# Editing a nanobody against a FluMu N-terminal domain protein

A glutamate near the end of the target chain stands out at this site: in the starting model, the binder holds it both by its backbone and by its charge. The target is the Mu-like prophage FluMu N-terminal domain-containing protein from Acetobacter, possibly just one domain of it, and the binder is a 122-residue nanobody. All structures and binding effects here are computed predictions, not laboratory measurements.

Target sequence: MATPPKKPEIDPALEDAKKAFEGSVAVTSNGHDCVVRPGEIIVICRDPGFRRAGIEHKAMKVYKPGELKKHQLETLRTEPKLEIIEVG

Starting binder: QLQLVESGGGLVQAGGSLRLSCTASGFTYLMGWFRQGPGKEREFVASILRRSGFLYYADSVKGRFTISRDNAKNTLYLQMNSLKSEDTAVYYCATPSRRIVRINNAANYDYWGKGTRVTVSS

Computed backbone of the complex, before any changes:
Amino acid sequence: MATPPKKPEIDPALEDAKKAFEGSVAVTSNGHDCVVRPGEIIVICRDPGFRRAGIEHKAMKVYKPGELKKHQLETLRTEPKLEIIEVG
Amino acid sequence: QLQLVESGGGLVQAGGSLRLSCTASGFTYLMGWFRQGPGKEREFVASILRRSGFLYYADSVKGRFTISRDNAKNTLYLQMNSLKSEDTAVYYCATPSRRIVRINNAANYDYWGKGTRVTVSS
Repeated sequence: MATPPKKPEIDPALEDAKKAFEGSVAVTSNGHDCVVRPGEIIVICRDPGFRRAGIEHKAMKVYKPGELKKHQLETLRTEPKLEIIEVG
Repeated sequence: QLQLVESGGGLVQAGGSLRLSCTASGFTYLMGWFRQGPGKEREFVASILRRSGFLYYADSVKGRFTISRDNAKNTLYLQMNSLKSEDTAVYYCATPSRRIVRINNAANYDYWGKGTRVTVSS
């Protein structure tokens, strides 16, 4: 057990990775347990299988930035069966 | 005018527990806890959605803090266990006025309580 530690250098890529995880949120409910990163969008549907904006919605899905088109998101935001949560 | 009243803050030793309460005077879509430590900006702690009951936690408190809500009483709770000195802060209850929010962004919350102070001594 003798691997000597290397002295740390400032690594811009490591610092960028740490910043990318800042502001993440843990989500826990009904068997869902995940970490959601800034810029992602959570869509929760109380009636799984419901279709809106060309999507068949699951109980919960996390969308990466850009996965939902602007017009889709606008439509989903008006839908009472859906809860839209943004992380940022 | 929606009012939020926090209670339950106090002094506790590290490793200890506290339970915070926040009573709302009206209907709320989403309620959350933020905290502000000495010399720091307000940071997200936890929130809960009224209808779905989904729970949201900052990474720094997951596993130690539990948020819950009594919808009949419009009361939000924060059970804080395994407290650390880093948890010392004024804790605020907050709710947005609009339906769609960035859940961990304090600027998206429009109604705030006056806060309750939590001090964790070592």

Residues are numbered sequentially along each chain, not by an antibody scheme. The glutamate is target Glu86, which pairs backbones with binder Val101 and Ile103 and forms a salt bridge with binder Arg102. On a second target strand, Thr28 and Ala26 pair backbones with binder Leu55 and Tyr57. Binder Phe54 and Tyr56 cover a largely nonpolar surface alongside.

## The two binder segments along the target's strands

The R99F form of the binder is predicted to grip the target less tightly. Binder Arg99 donates hydrogen bonds to the backbone of target Arg77, Glu79 and Leu82, where a helix gives way to a loop. Phenylalanine has no side-chain donors, which probably explains the loss, although the variant cannot be placed reliably. The starting binder remains the parent sequence, the best design so far, on which each new one is built.

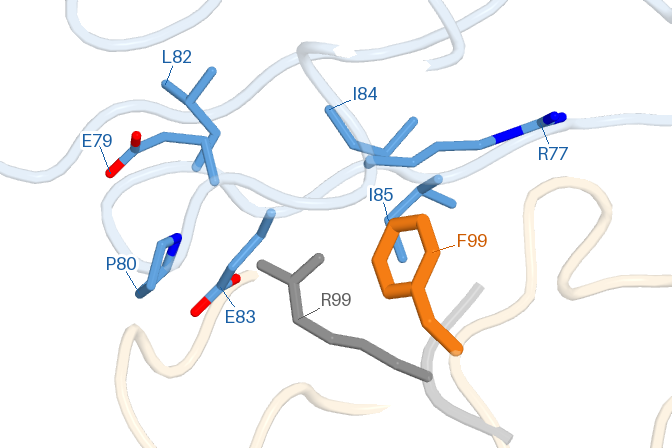
R99F is overlaid on the earlier pose near target Arg77, Glu79 and Leu82, with the old side chain gray, the new one orange and target residues blue. Only one of the repeated predictions is pictured each time, with dashes for its possible hydrogen bonds; the text follows the consensus of the predictions, so the two can differ.

With G53H in place, predicted binding rises sharply. Binder Gly53 only grazes target Ser29, and histidine lightly brushes Thr28, Ser29 and Asn30, while the hydrogen bond from binder Ser52 to target Glu83 disappears. These contacts do not explain so large a gain, though replacing a flexible glycine may steady the loop. G53H joins the parent sequence.

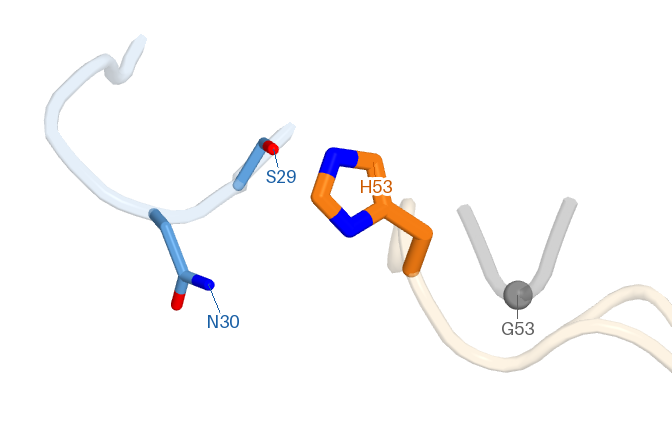
G53H is shown beside target Ser29 and Asn30.

Adding V101A to the binder is expected to make binding weaker. Binder Val101 pairs its backbone with target Glu86, whereas alanine hardly meets that residue. Binder Arg99 also loses its bonds to target Arg77 and Leu82, and binder Ile100 comes off Arg77. Valine favors an extended backbone more than alanine does, so it may keep this whole stretch aligned. The edit is dropped.

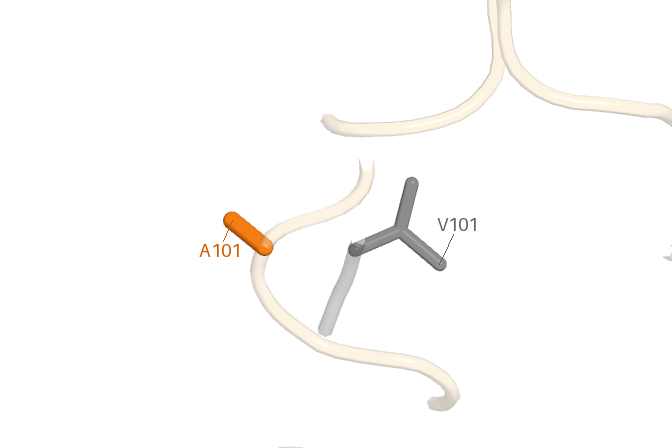
V101A is shown with no target residue near enough to draw.

The modelled interaction between the target and the F54M variant suffers. Methionine lies against the same target residues as binder Phe54: Val27, Ser29, Ile44 and Met60. The difference may therefore be one of shape, since a rigid, flat ring can cover a nonpolar patch with less loss of freedom than a flexible chain. Phe54 stays.

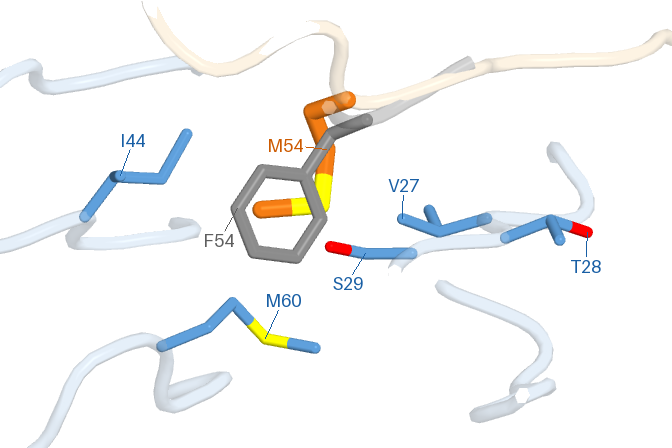
F54M is shown among target Val27, Ser29, Ile44 and Met60.

For L55I and V101I together, the computed effect on binding is strongly unfavorable. In the parent sequence, binder Leu55 and Val101 make backbone hydrogen bonds with target Thr28 and Glu86, respectively. The variant has no dependable pose, so the fate of those bonds is unknown, and this design cannot assign the loss to either edit. The pair is set aside.

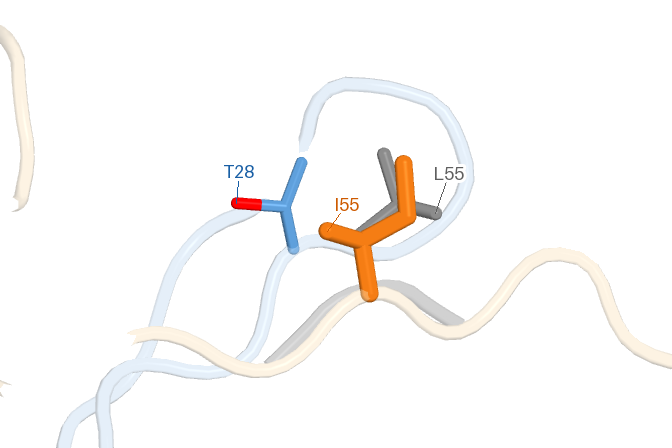
L55I is shown next to target Thr28.

Against the parent sequence, L55T is predicted to lose heavily on binding. Binder Leu55 holds target Thr28 through its backbone, which threonine could in principle do too, but the model settles on no convincing placement. The smaller, polar side chain may support the local structure less well, though the contacts cannot show this. The edit is discarded.

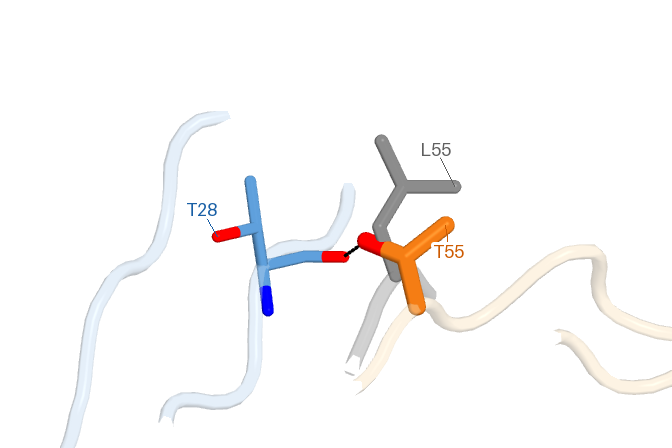
L55T is shown next to target Thr28.

## The nonpolar surface around target Ile85

The I103L form of the binder is predicted to hold the target less tightly. Both isomers rest on target Ile85 and keep the backbone pairing with Glu86, so the contacts offer no clear cause. Moving the side chain's branch away from the backbone may loosen the fit or weaken its preference for a strand. Ile103 is retained.

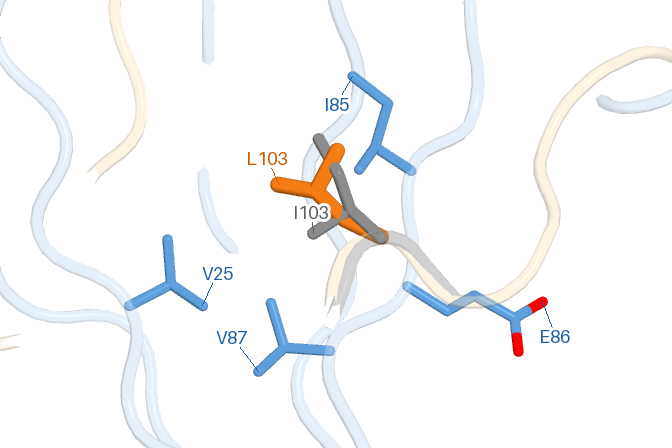
I103L is shown with target Val25, Ile85, Glu86 and Val87.

With L49T in place, computed binding falls steeply. Binder Leu49 lies against target Glu83 and Ile85, while the variant's position is too uncertain to read. Threonine is shorter and more polar, so it plausibly fails to cover the nonpolar side chain of Ile85. The parent sequence keeps Leu49.

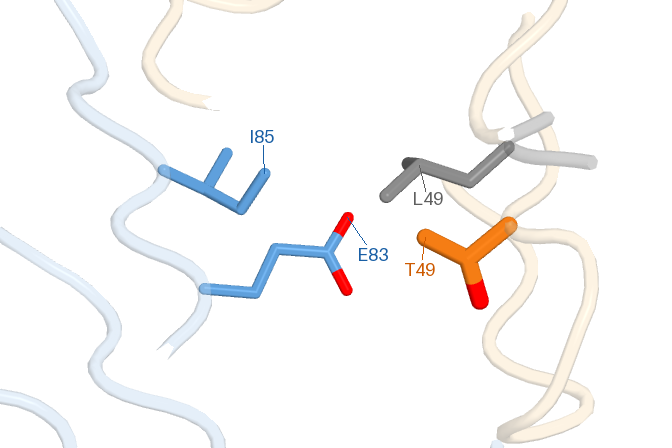
L49T is shown beside target Glu83 and Ile85.

Adding Y56F is expected to make binding tighter. Either ring sits on target Val25, Val27, Ile42 and Ile85, and the edit removes only a hydroxyl. These hydrocarbon side chains offer that group no hydrogen bond, so phenylalanine probably buries more easily. Elsewhere, binder Arg102 gains contact with target Val87. Y56F is carried forward with G53H.

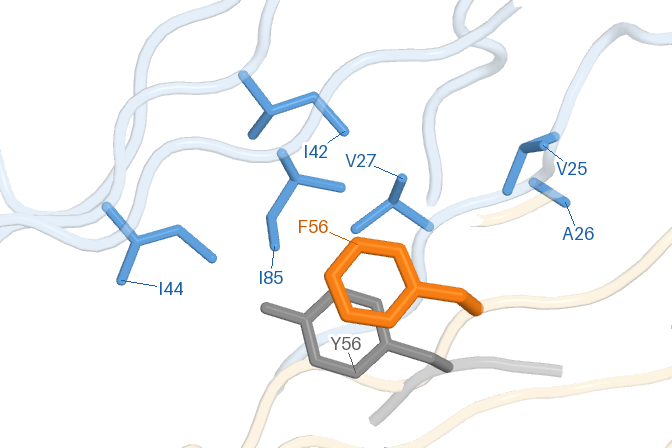
Y56F is shown among target Val25, Val27, Ile42 and Ile85.

## The strand edges and their neighbors

The predicted interaction suffers in the variant carrying F54L and Y111Q. Binder Leu54 meets target Ser29, Ile44 and Met60 as phenylalanine does, and touches Val27 too. Binder position 111 has no lasting target contact in either form, and binder Arg99 loses its bond to target Glu79. Removing the ring at 54 is a plausible cause, but the edits are not separated. Neither is kept.

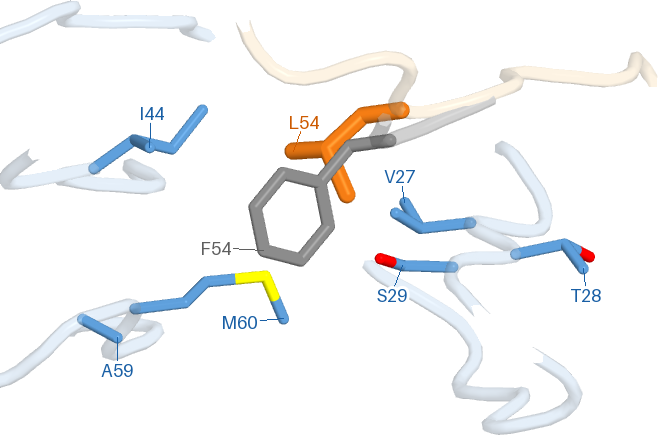
F54L is shown with target Val27, Ser29, Ile44 and Met60.

Evaluated alone, V101I has a roughly neutral effect on predicted binding. Isoleucine branches near the backbone, as valine does, which may be why the pairing with target Glu86 survives. Binder Arg99 lets go of target Glu79, and binder Arg102 of target Val87 and Gly88, without evident cost. The parent sequence is unchanged.

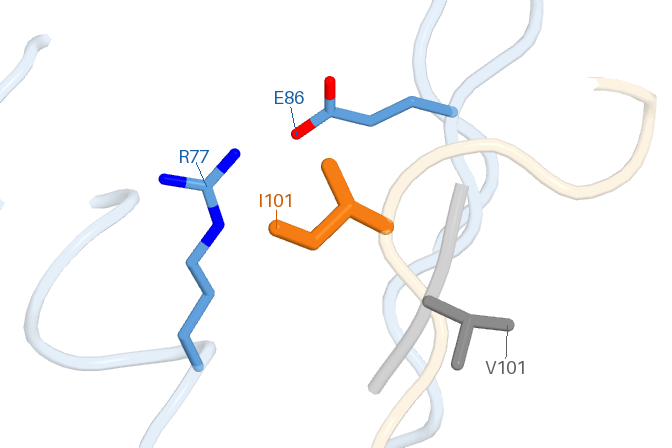
V101I is shown near target Arg77 and Glu86.

Against the parent sequence, L55H about ties on modelled binding. Histidine keeps the backbone pairing with target Thr28 and adds hydrogen bonds to Ser29. Binder Ser52 and Phe54 gain contact with target Arg46 and His32, respectively, while binder Arg99 loses its bond to target Glu79. The new polar bonds may only repay the cost of displacing water. The edit is not adopted.

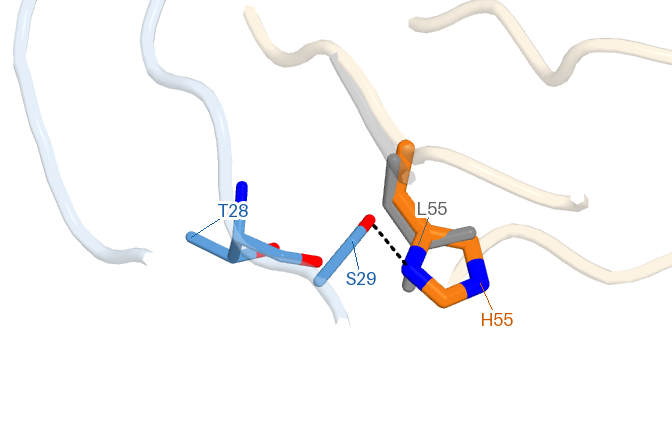
L55H is shown beside target Thr28 and Ser29.

## The binder's CDR3 loop and the patch at target Met60

The form with R99F and Y109F is predicted to grip the target far less tightly. Binder Phe99 merely skims target Arg77 and Ile84, giving up arginine's hydrogen bonds to the backbone of Arg77, Glu79 and Leu82. Binder Arg102 also leaves target Val87 and Gly88. The loss agrees with R99F alone, though Y109F may contribute despite making no regular target contact. Both edits are dropped.

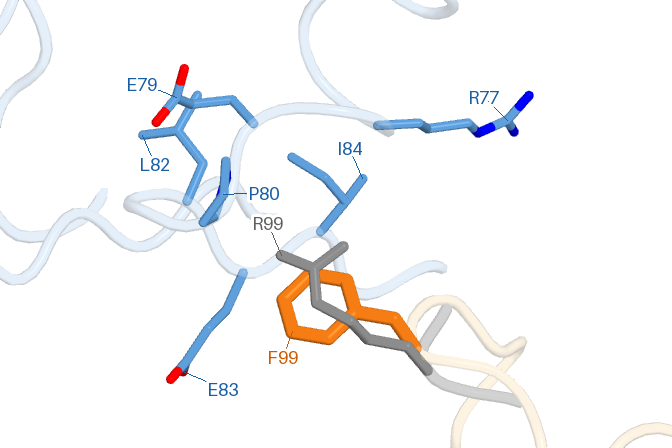
R99F is shown near target Arg77, Glu79, Leu82 and Ile84.

With L55I and I100Y in place, predicted binding rises. Binder Ile55 keeps the backbone bond to target Thr28, and binder Tyr100 rests on target Arg77 and Ile84, as Ile100 does. An aromatic ring can lie favorably against arginine, but neither edit can be credited alone. L55I also appears in the much poorer design with V101I, so its effect may depend on the surrounding sequence. L55I and I100Y both enter the parent sequence.

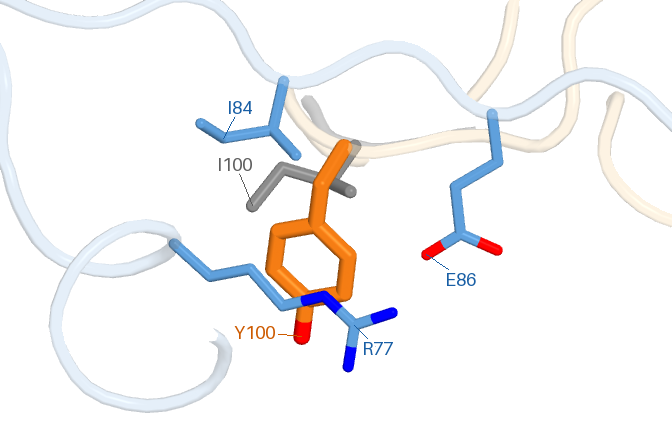
I100Y is shown with target Arg77, Ile84 and Glu86.

Adding F54L and Y100F is expected to make binding much weaker. Binder position 54 still meets target Val27, Ser29, Ile44 and Met60, and position 100 still meets target Arg77 and Ile84, so the contacts leave the drop unexplained. It fits the earlier losses on replacing Phe54, although removing the tyrosine hydroxyl may also matter. Neither edit is kept.

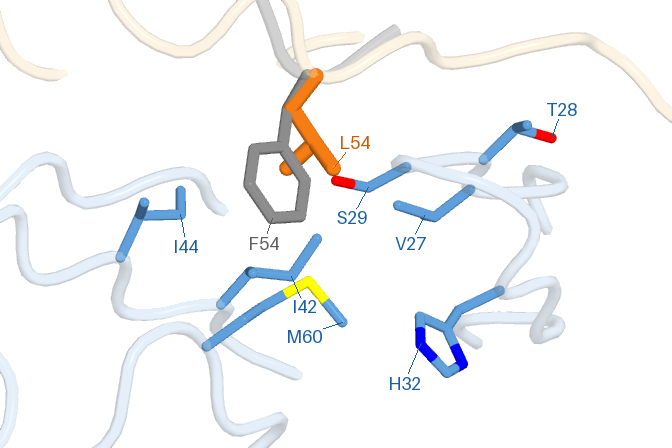
F54L is shown among target Val27, Ser29, His32, Ile44 and Met60.

The computed interaction between the target and the R102H variant suffers. Binder Arg102 forms a salt bridge with target Glu86 and extends along Val87 and Gly88. Histidine touches Glu86 and hydrogen-bonds to it, but loses the rest. Being shorter and mostly uncharged, it is probably a poorer partner for the carboxylate. Arg102 stays.

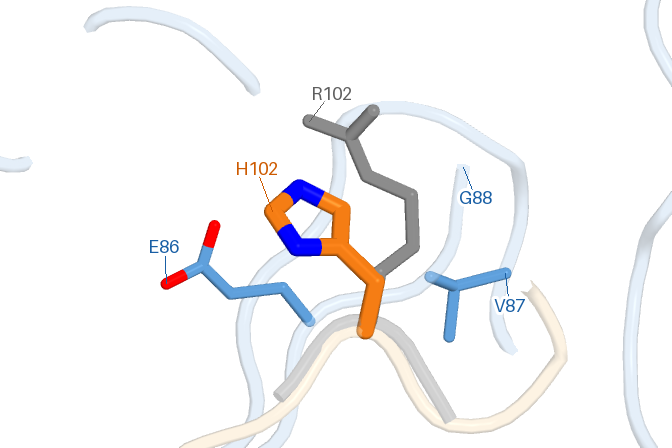
R102H is shown beside target Glu86, Val87 and Gly88.

For Y100S, the predicted effect on binding is about neutral. Serine gives up tyrosine's packing on target Ile84 but stays against Arg77, and it hydrogen-bonds to Arg77 and the Ile84 backbone. Binder Val101 gains a backbone pairing with Ile84 as well. Polar bonds seem to compensate for the lost ring. The parent sequence keeps Tyr100.

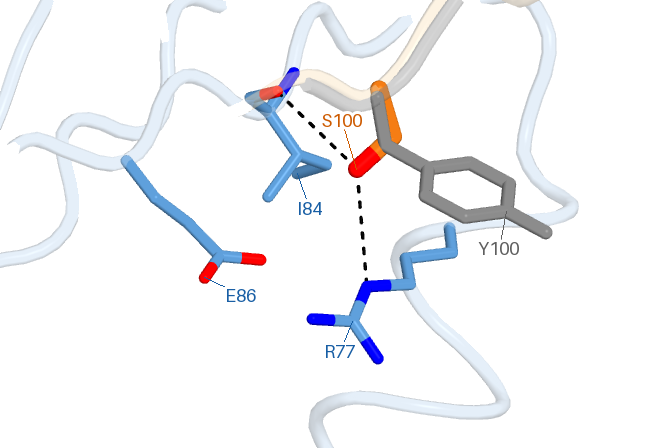
Y100S is shown with target Arg77, Ile84 and Glu86.

Against the parent sequence, H53F with F54D is predicted to lose by a wide margin, and the binder adopts a different pose. Binder His53 grazes target Thr28, whereas Phe53 finds no consistent partner. Binder Asp54 leaves the patch of target Val27, Ser29, Ile44 and Met60 and only brushes Val35. The cost of burying a charge on that patch is a likely cause, though H53F may share the blame. Both edits are rejected.

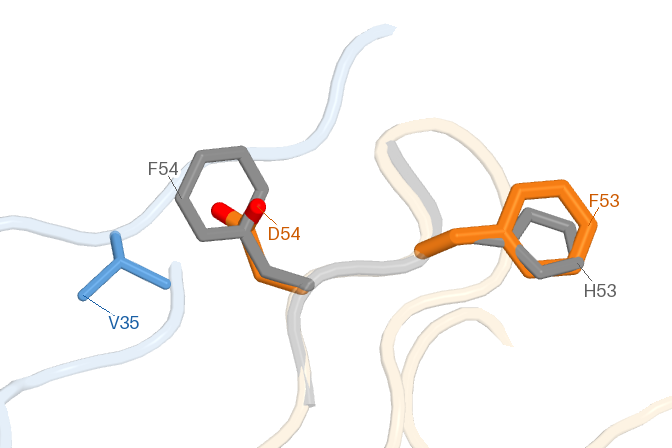
H53F and F54D are shown with target Val35, the old binder overlaid on the new pose.

Built on the current parent sequence, the V101I form is predicted to grip the target about as tightly. The backbone pairing with target Glu86 again persists, now with tyrosine at binder position 100, suggesting that either branched residue supports the strand. Val101 stays.

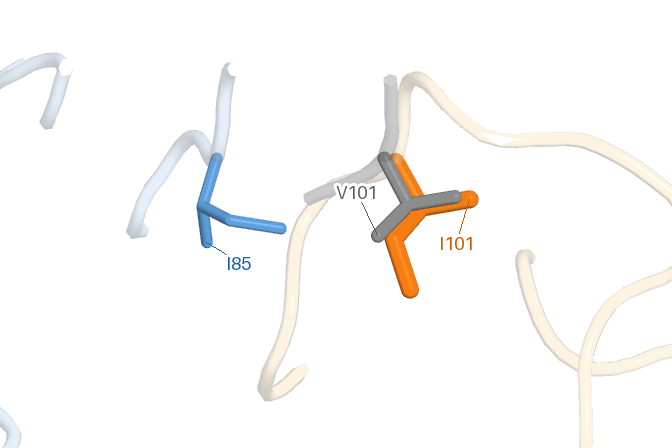
V101I is shown near target Ile85.

## The interface as a whole

The best design carries G53H, L55I, Y56F and I100Y. It is predicted to bind far better than the starting binder, with moderate confidence in the modelled interface.

Final binder: QLQLVESGGGLVQAGGSLRLSCTASGFTYLMGWFRQGPGKEREFVASILRRSHFIFYADSVKGRFTISRDNAKNTLYLQMNSLKSEDTAVYYCATPSRRYVRINNAANYDYWGKGTRVTVSS

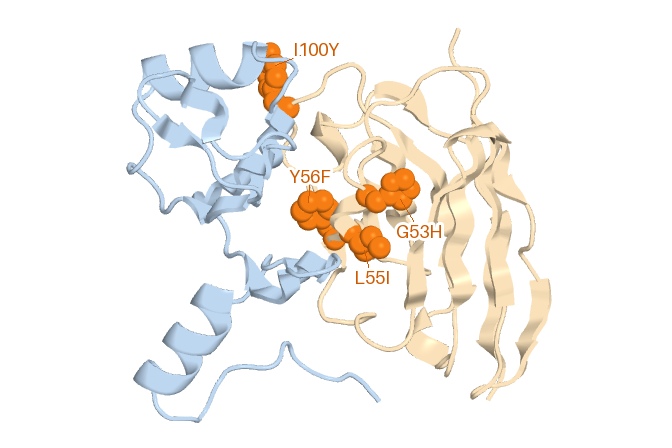
The final complex shows the target in pale blue and the binder in pale orange, with the side chains from G53H, L55I, Y56F and I100Y as orange spheres.

The predictions favor a binder that covers the target's nonpolar face while pairing with its strand edges. Phenylalanine is preferred at binder position 54, over target Val27, Ile44 and Met60, and at 56, over target Val25, Val27, Ile42 and Ile85. Binder Leu49 and Ile103 complete the cover of Ile85. Arginine is favored at binder 99 to bond with the target's backbone, and at 102 to meet target Glu86. Binder position 101 takes valine or isoleucine, and histidine outperforms glycine at 53 for reasons the contacts leave open.

Binder position 100 accepts either tyrosine's packing or serine's hydrogen bonds, and 55 accepts leucine, histidine or, in some sequences, isoleucine. The predictions argue against threonine at 49 or 55, alanine at 101, leucine at 103, giving up either arginine, and trading the ring at 54 for a flexible or charged side chain.